# Shaping an antibody against a PepSY domain protein

The target is a PepSY domain-containing protein from Gammaproteobacteria: MSTGDSSADVLARCGEPRSRDSLGYREVVGEWGKRYEVEVQEWVYGPWNGMLYFVRFEGNRLSAIQSRRGD

The starting binder is an antibody Fv: VH: QVQLVQSGGEVKKPGASVKVSCKASGYTFTHPLMSWVRQAPGQGLEWMGWINPNNGATNYEQKFQGRVTMTTDTSTGTAYMELRSLTSDDTAVYYCARDDLEGSPPLFFEGFDVWGQGTTVTVSS VL: DIQLTQSPDSLAVSLGERATINCKSSQSLLDVNEEENTLAWYQQKPGQPPKLLIYWGSNRASGVPDRFSGSGSGTDFTLTISSLQAEDVAVYYCQQDSLTTETFGGGTKVDIK

This is the structural model for those sequences.
Amino acid sequence: MSTGDSSADVLARCGEPRSRDSLGYREVVGEWGKRYEVEVQEWVYGPWNGMLYFVRFEGNRLSAIQSRRGD
Amino acid sequence: QVQLVQSGGEVKKPGASVKVSCKASGYTFTHPLMSWVRQAPGQGLEWMGWINPNNGATNYEQKFQGRVTMTTDTSTGTAYMELRSLTSDDTAVYYCARDDLEGSPPLFFEGFDVWGQGTTVTVSS
Amino acid sequence: DIQLTQSPDSLAVSLGERATINCKSSQSLLDVNEEENTLAWYQQKPGQPPKLLIYWGSNRASGVPDRFSGSGSGTDFTLTISSLQAEDVAVYYCQQDSLTTETFGGGTKVDIK
């Protein structure tokens, strides 16, 4: 998975996450210097082999994947 | 043990359709993607598309859009690939392959670790 | 669309010598965390399905001998067979994943000189 991949494509490939959380909003400077806000979402997948995966989106665009051991 | 067992070889006429089956065993069928790959005689590997058995989502290589349909039957652990409007250029060995390592999430690409034995499809008049 | 170009198309190597196979991608294959490359290597012998050798650019799959190694990052990748054995005569393919689609390289045939 690469930066900017769409959340719809992640959903198609990986299926429904176990949970979805809003982490709030982030200000983005867009085209022509316009400022607007995008929602930061975190989708949780797993556990797989005891690991949880935290997939972060800014708007609908993939920005990070983090893992930690889950219970 | 993990296995993918495909249906037997077929001979088809131009314009016909073929449907190849791939029966999975030894793992949770709905977790990894299933990809289909073909190989014409003396040629390289050509990815055709994948299906997510959990939700039925598919993604097909552009060349096959409109001619291919991939489906699954989760009750039997079987994947299917149907290719329509066959021409002689479709003569190939068709493989199913598991797109994942056991227990790994589909979030990461880890290659195709298990392959079916291949199904030879011959298109001739 | 991501294209993979393998070189050379064929290679003849003496037993016990090093074989080097290259794969070049039209776009970077680094993941979103810039830690792993979404590239795999396969070995295929006549009449057999491909066998996974390397995933994530450099990780050997289970049961793959130590003489096989993958290296490179971003757009340029190499499969190395450090000491060619008779059973290594095969065609080798690289493969990439772009979330929605997957692409194979054209293959490199390795023979004994």
């Amino acid at each position: 998975m690469s930066t900017g991949d769409s959340s719809a494509d992640v959903l198609a490939r990986c299926g429904e996450p176990r949970s979805r959380d809003s982490l709030g909003y982030r200000e983005v400077v867009g085209e022509w210097g316009k400022r607007y806000e995008v929602e930061v979402q975190e989708w949780v997948y797993g556990p797989w082999n005891g690991m949880l995966y935290f997939v972060r989106f800014e708007g609908n665009r993939l920005s990070a994947i983090q893992s930690r051991r889950g219970d | 043990q993990v296995q993918l067992v495909q249906s037997g070889g077929e001979v088809k006429k131009p314009g016909a359709s073929v449907k190849v089956s791939c029966k999975a065993s030894g793992y949770t069928f709905t977790h990894p993607l299933m990809s289909w790959v073909r190989q014409a005689p003396g040629q390289g590997l050509e990815w055709m598309g994948w299906i997510n058995p959990n939700n039925g989502a598919t993604n097909y290589e552009q060349k096959f859009q409109g001619r291919v349909t991939m489906t699954t039957d989760t009750s039997t652990g079987t994947a299917y690939m149907e290719l329509r409007s066959l021409t002689s250029d479709d003569t190939a060995v068709y493989y199913c392959a598991r797109d994942d390592l056991e227990g790994s999430p589909p979030l990461f690409f880890e290659g195709f670790d298990v392959w079916g034995q291949g199904t030879t499809v011959t298109v001739s008049s | 669309d991501i294209q993979l170009t393998q070189s050379p198309d064929s290679l003849a190597v003496s037993l016990g010598e090093r074989a080097t196979i290259n794969c070049k991608s039209s776009q970077s294959l680094l993941d979103v965390n810039e830690e792993e490359n979404t590239l795999a290597w396969y070995q295929q012998k006549p009449g057999q399905p491909p066998k996974l050798l390397i995933y994530w650019g450099s990780n050997r799959a289970s049961g793959v001998p130590d003489r096989f190694s993958g290296s490179g990052s971003g757009t340029d990748f190499t499969l190395t067979i450090s000491s060619l054995q008779a059973e290594d005569v095969a065609v080798y393919y690289c493969q990439q994943d772009s979330l929605t689609t997957e692409t194979f390289g054209g293959g490199t045939k390795v023979d004994i000189k």

Binder residues are marked HC (heavy chain) or LC (light chain) and numbered sequentially along each chain. Residues without a prefix belong to the target.

The site includes a helix running from Asp9 to Cys14, strands carrying Tyr45, Tyr53 and Ile65, and a loop bearing Trp48 and Asn49. At the start, both antibody chains meet Arg13 on the helix, while CDR-H3 reaches the aromatic residues and CDR-L1 lies along Ile65.

All structures and outcomes here come from computer prediction, with nothing measured at the bench. Each variant is compared with the parent, the best design so far.

## CDR-H3 and its light-chain neighbours

What do HC Gly103Asn, HC Pro105Gly and LC Asp31Leu do together?

Result: The modelled interface improves, and this variant becomes the parent. HC Asn103 hydrogen-bonds to Asn49 and, through its backbone, to Tyr53, while LC Leu31 settles against Met1. These gains may outweigh looser contact between HC position 105 and Trp48, and a lost bond from LC Asn33 to Ile65.

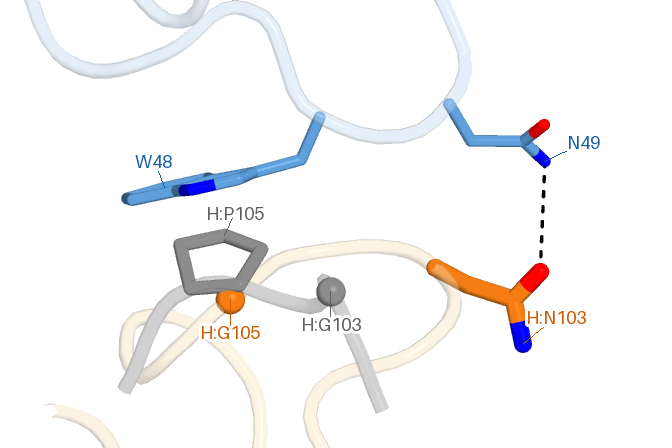
HC Gly103Asn and HC Pro105Gly near Trp48 and Asn49, with the old binder overlaid on the new pose: old side chains gray, new ones orange, target residues blue. These views use one predicted model apiece and draw its polar contacts as dashes; only those that persist from model to model count as bonds in the text.

How about HC Pro53Thr with LC Glu102Ser?

Result: The pair is expected to enhance affinity, and both swaps carry forward. Neither new residue holds a steady contact, and LC Glu102 only grazes Arg13 beforehand. HC Ser104 now rests on Tyr53, so the benefit may be indirect.

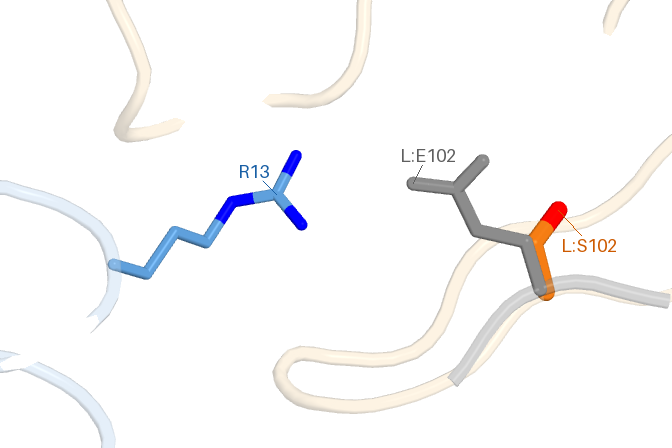
LC Glu102Ser near Arg13.

What happens with HC Phe108Asp and LC Ser28Asp?

Result: The modelled interface deteriorates sharply, so the parent stays. HC Phe108 lies against Tyr53 and Ile65, whereas the aspartate finds no partner in this variant. LC position 28 has no steady contact either way, but LC Leu31 and LC Val32 let go of Met1. Either swap could be responsible.

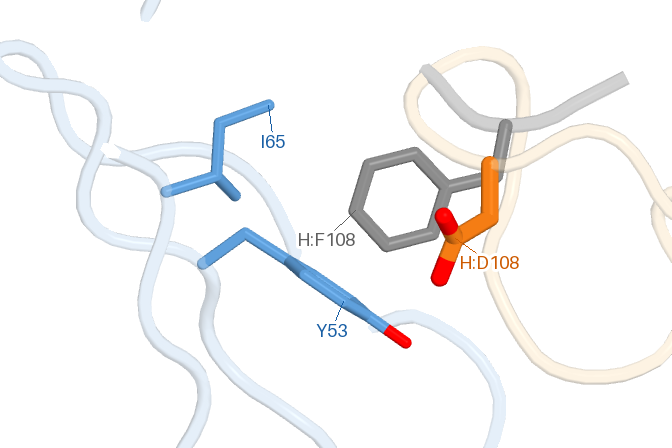
HC Phe108Asp beside Tyr53 and Ile65.

How do HC Leu107Arg and HC Phe109Leu fare?

Result: They are expected to reduce affinity greatly, and the binder cannot be placed reliably. In the parent, HC Leu107 nestles among Met1, Cys14, Tyr45, Trp48 and Tyr53, while HC Phe109 just brushes Arg13. That largely hydrophobic pocket is probably a poor home for a charge.

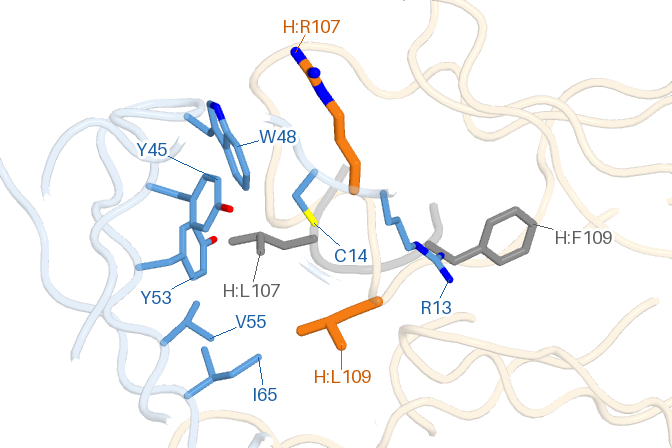
HC Leu107Arg and HC Phe109Leu among Arg13, Cys14, Tyr45, Trp48 and Tyr53.

What about HC Asp99Pro, HC Leu101Arg and HC Phe108Asp?

Result: The modelled interface improves, and all three swaps join the parent. HC Asp108 trades the ring's packing for a hydrogen bond to Tyr53. HC Pro99 gives up a salt bridge to Arg13, and HC Arg101 only skims Asn49. Nearby, HC Phe109 closes onto Arg13, LC Leu31 meets Ile65, and HC Asn103 exchanges its earlier bonds for a backbone-to-backbone bond with Asn49. The same aspartate appears in an earlier setback, so its value seems to depend on the swaps around it.

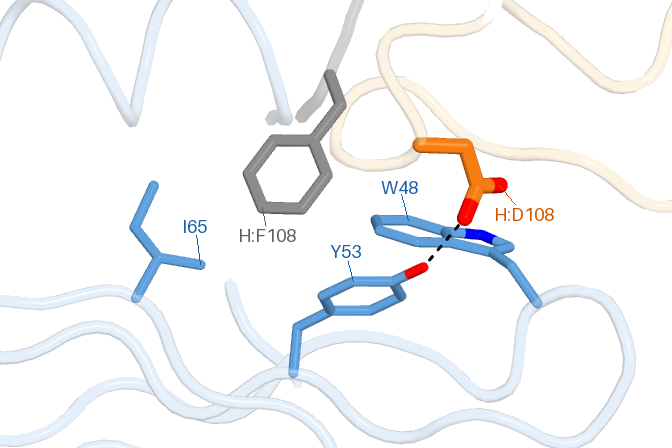
HC Phe108Asp with Trp48, Tyr53 and Ile65.

## Along the target's helix

What follows from HC Asn52Ser, HC Gly105Ser and HC Asp108Ser?

Result: This trio is expected to reduce affinity substantially. HC Asn52 hydrogen-bonds to the backbone of Ala12 and Arg13, which serine seems too short to do. HC Ser108 loses the Tyr53 bond. Although HC Ser105 gains contact with Trp48 and Tyr53, HC Pro106 and HC Phe109 stop packing against Arg13.

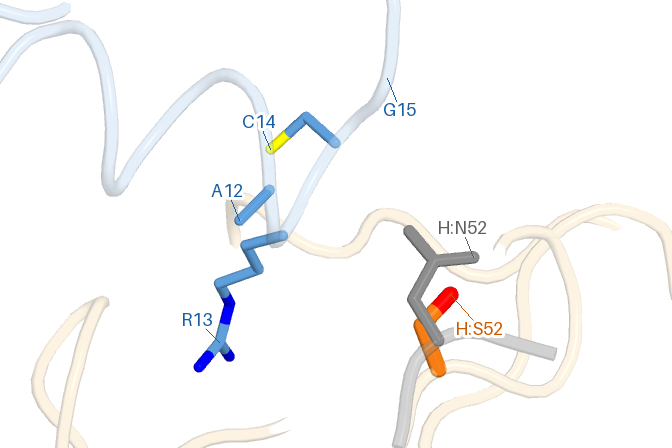
HC Asn52Ser beside Ala12, Arg13, Cys14 and Gly15.

How does the site respond to HC Leu33Trp, LC Asp97Tyr and LC Thr100Leu?

Result: The modelled interface deteriorates severely, with no dependable binding arrangement. In the parent, HC Leu33 leans on Arg13, LC Asp97 pairs with its charge, and LC Thr100 touches Asp9. Two bulky rings may crowd the arginine, and tyrosine cannot replace the salt bridge.

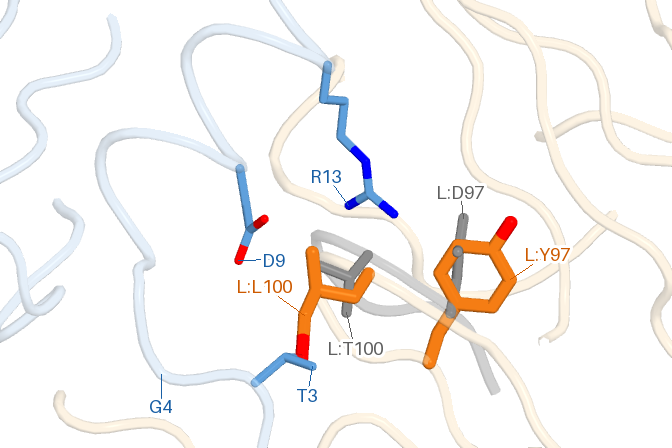
LC Thr100Leu and LC Asp97Tyr near Asp9 and Arg13.

And HC Phe109Leu with LC Leu31Gly and LC Thr100Asp?

Result: A large reduction in affinity is expected, and the binder's position becomes uncertain. The original side chains contact Arg13, Ile65 and Asp9, respectively. Shrinking the first two could cost packing, while the new aspartate might repel Asp9.

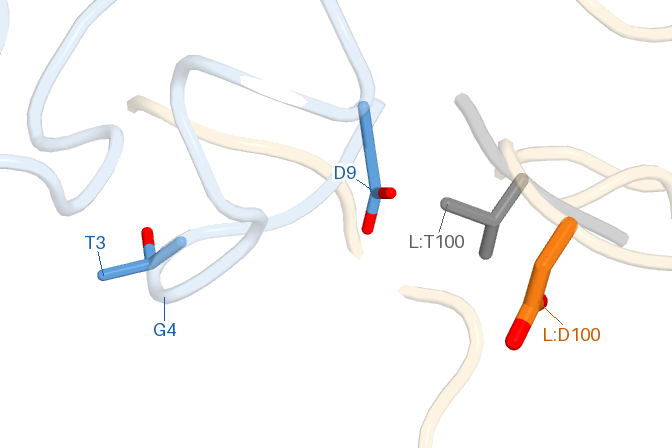
LC Thr100Asp with Thr3, Gly4 and Asp9.

## The hydrophobic patches and the Trp48 loop

What is the effect of HC Gly105Ser and HC Glu110Phe?

Result: The modelled interface deteriorates. HC position 110 has no lasting contact before or after. Serine again adds packing against Trp48 and Tyr53, and again HC Pro106 and HC Phe109 lose theirs on Arg13. The repetition suggests that even a small side chain at HC position 105 reshapes the loop, though no variant isolates it.

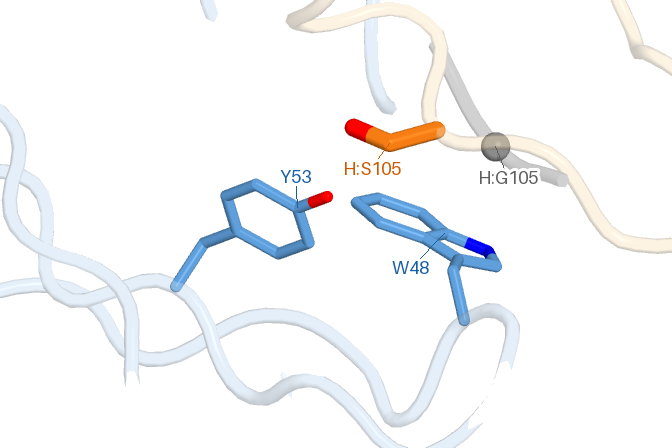
HC Gly105Ser beside Trp48 and Tyr53.

Where do HC Leu107Ile and LC Thr100Gly lead?

Result: They are expected to reduce affinity sharply, and no trustworthy complex emerges. Isoleucine branches closer to the backbone than leucine and may fit poorly among Cys14, Tyr45, Trp48 and Tyr53. Glycine also removes the side chain beside Asp9.

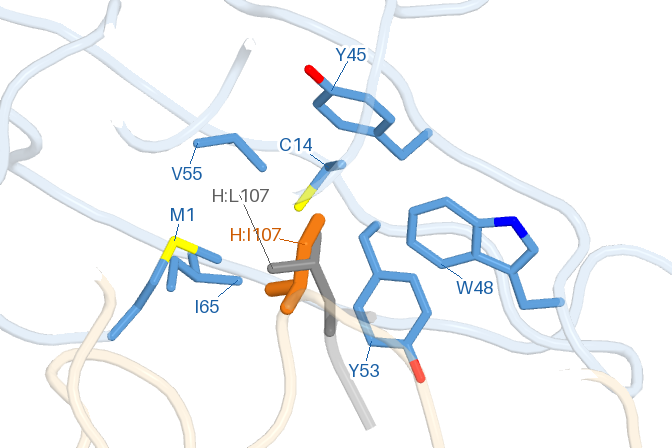
HC Leu107Ile among Cys14, Tyr45, Trp48 and Tyr53.

What comes of HC Phe109Gln and LC Leu99Trp?

Result: The modelled interface deteriorates greatly, leaving the docking unresolved. The parent's LC Leu99 fits between Val10, Arg13, Leu62 and Ile65, where tryptophan is plausibly too large. Glutamine, meanwhile, replaces a ring that rests against Arg13.

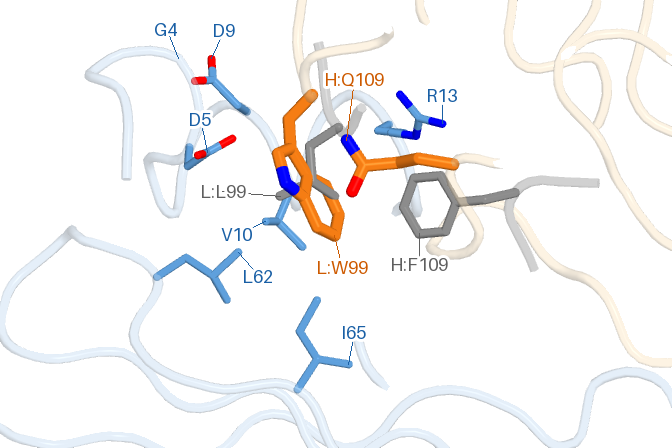
LC Leu99Trp and HC Phe109Gln with Val10, Arg13, Leu62 and Ile65.

How do HC Glu102Ile, HC Asn103Asp and HC Ser104Asn play out?

Result: Affinity is expected to be much reduced. Local contacts explain little, since HC Asp103 keeps the backbone bond to Asn49 and its neighbours hardly engage the target. Farther away, HC Leu107 loses Tyr45, LC Leu31 loses Ile65 and LC Val32 loses Tyr53, suggesting a wider disturbance.

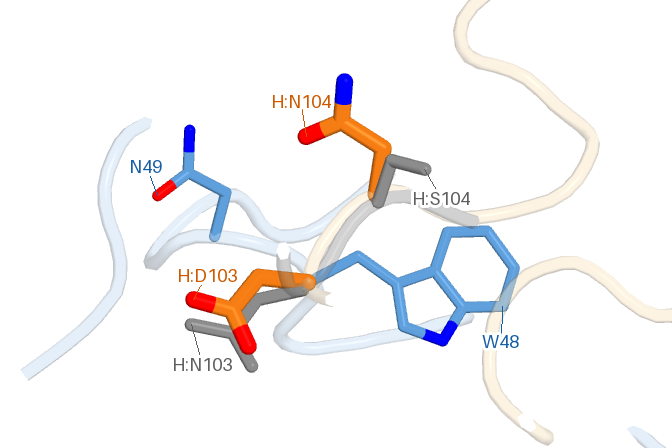
HC Asn103Asp and HC Ser104Asn near Trp48 and Asn49.

What if HC Asn52Leu accompanies LC Leu99Thr?

Result: The modelled interface deteriorates steeply, and the prediction settles on no convincing placement. Leucine cannot make asparagine's side-chain hydrogen bonds to Ala12 and Arg13. Threonine, smaller and more polar than leucine, probably underfills the patch at Val10, Leu62 and Ile65.

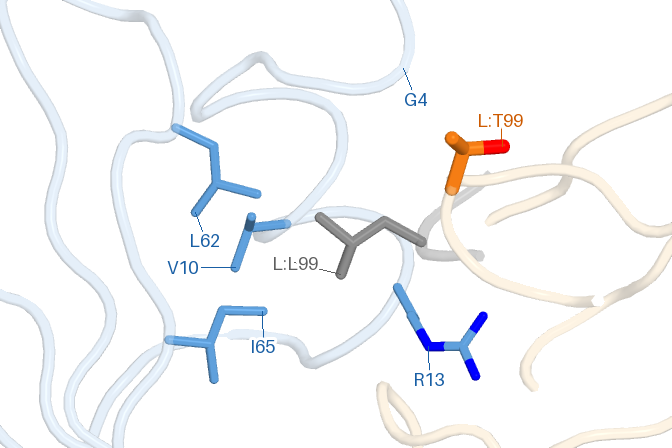
LC Leu99Thr, overlaid on the parent's pose, near Val10, Arg13, Leu62 and Ile65.

## Around Arg13 and the Ile65 strand

What do HC Leu33Ala, HC Asn52Gln and LC Asn33Lys bring?

Result: The combination is expected to reduce affinity heavily, and its geometry is unreliable. In the parent, LC Asn33 hydrogen-bonds to Ile65 and Ser67 and lies against Gln66, an arrangement lysine may not reproduce. Alanine offers Arg13 less surface, and glutamine may overreach the helix backbone.

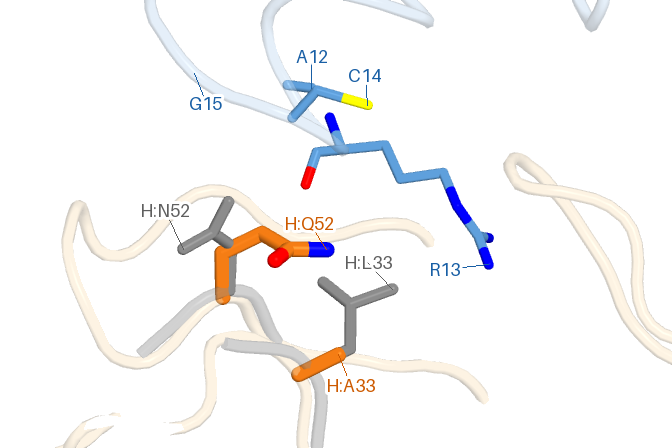
HC Asn52Gln and HC Leu33Ala, overlaid on the parent's pose, beside Ala12 and Arg13.

How about HC Arg101Gln, HC Asp108His and LC Thr100Ala?

Result: The modelled interface deteriorates substantially. The swapped residues do not show why: histidine bonds to Tyr53 and Arg13, alanine still meets Asp9, and glutamine gives up only a faint touch on Asn49. The cost may lie elsewhere, as HC Asn103 loses its Asn49 bond, HC Phe109 leaves Arg13 and LC Val32 leaves Tyr53.

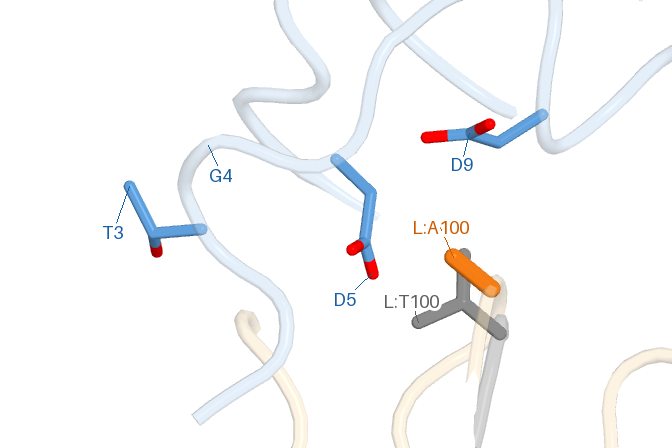
LC Thr100Ala with Thr3, Gly4, Asp5 and Asp9.

What changes with HC Asp108Ile, LC Asp97Ser and LC Leu99Gly?

Result: These swaps are expected to reduce affinity greatly. Isoleucine touches Tyr53 without the hydrogen bond, serine forfeits the Arg13 salt bridge, and glycine vacates the patch at Val10, Leu62 and Ile65. New contacts with Met1 and Val55 apparently do not compensate.

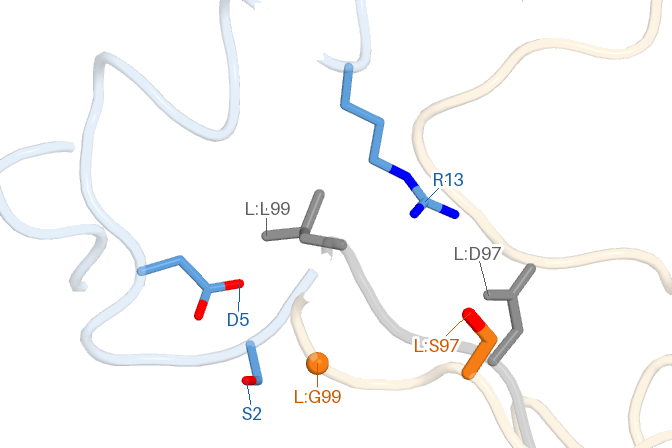
LC Leu99Gly and LC Asp97Ser near Ser2, Asp5 and Arg13, with the old binder overlaid on the new pose.

How does a variant with HC Leu33Gly, HC Glu102Pro and HC Leu107Phe fare?

Result: Its modelled interface deteriorates severely, with no clear bound position. Glycine removes a side chain flanking Arg13, proline may constrain CDR-H3, and phenylalanine may overfill the pocket by Tyr45 and Tyr53. Their effects cannot be separated.

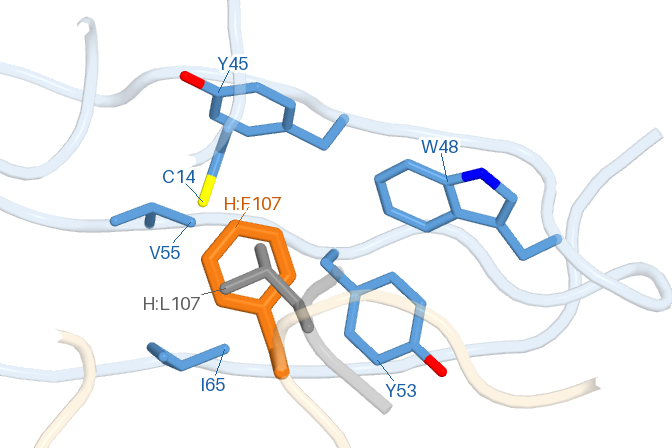
HC Leu107Phe among Cys14, Tyr45, Trp48 and Tyr53.

What happens when HC Pro106Leu joins LC Asn33Tyr?

Result: The pair is expected to reduce affinity sharply, and the binder shifts on the target. HC Leu106 keeps its backbone bond to Arg13 and its contacts with Cys14 and Trp48, but loses proline's packing against the arginine. LC Tyr33 drops the bonds to Ile65 and Ser67, perhaps because its ring cannot sit as close to the strand.

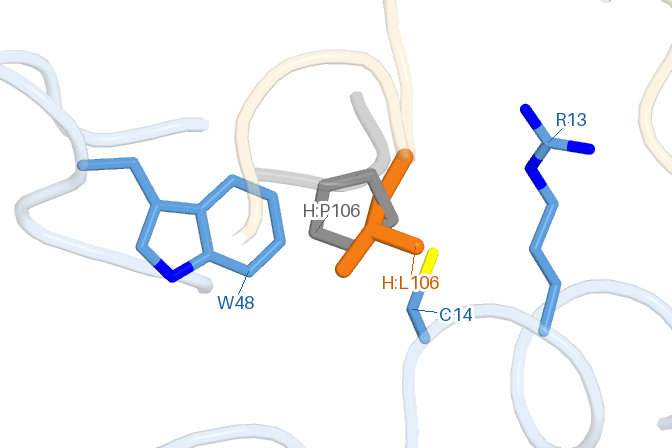
HC Pro106Leu with Arg13, Cys14 and Trp48.

## The whole interface

The best design overall is the fifth variant: VH: QVQLVQSGGEVKKPGASVKVSCKASGYTFTHPLMSWVRQAPGQGLEWMGWINTNNGATNYEQKFQGRVTMTTDTSTGTAYMELRSLTSDDTAVYYCARPDRENSGPLDFEGFDVWGQGTTVTVSS VL: DIQLTQSPDSLAVSLGERATINCKSSQSLLLVNEEENTLAWYQQKPGQPPKLLIYWGSNRASGVPDRFSGSGSGTDFTLTISSLQAEDVAVYYCQQDSLTTSTFGGGTKVDIK

It carries HC Pro53Thr, HC Asp99Pro, HC Leu101Arg, HC Gly103Asn, HC Pro105Gly, HC Phe108Asp, LC Asp31Leu and LC Glu102Ser. Its modelled interface improves greatly on the starting one, although the prediction is only moderately confident.

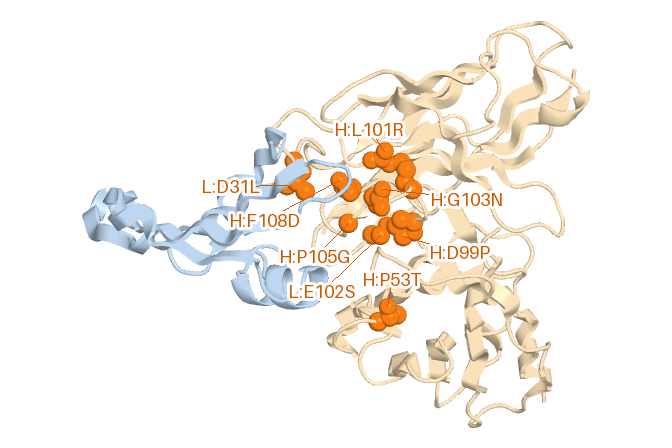
The final complex, with the target pale blue, the binder pale orange and side chains that differ from the start as orange spheres.

## What this target wants

Because every variant combines swaps, the preferences at single positions are inferences. The predictions favor surrounding Arg13, with an acid at LC Asp97 to meet its charge and packing from HC Leu33, HC Trp50, HC Pro106 and HC Phe109. They also favor leucine in both hydrophobic patches: HC Leu107 among Cys14, Tyr45, Trp48 and Tyr53, and LC Leu99 against Val10, Leu62 and Ile65.

Around this core, the models prefer compact polar residues: HC Asn52 on the helix backbone, LC Asn33 along Ile65 to Ser67, and HC Asn103 at Asn49. In a suitable loop, HC Asp108 adds a bond to Tyr53, and glycine appears to suit HC position 105.

The predictions argue against reshaping either core leucine, putting a charge in the aromatic pocket, removing the LC Asp97 salt bridge, or replacing those asparagines. They also disfavor extra contacts that come at the expense of packing around Arg13.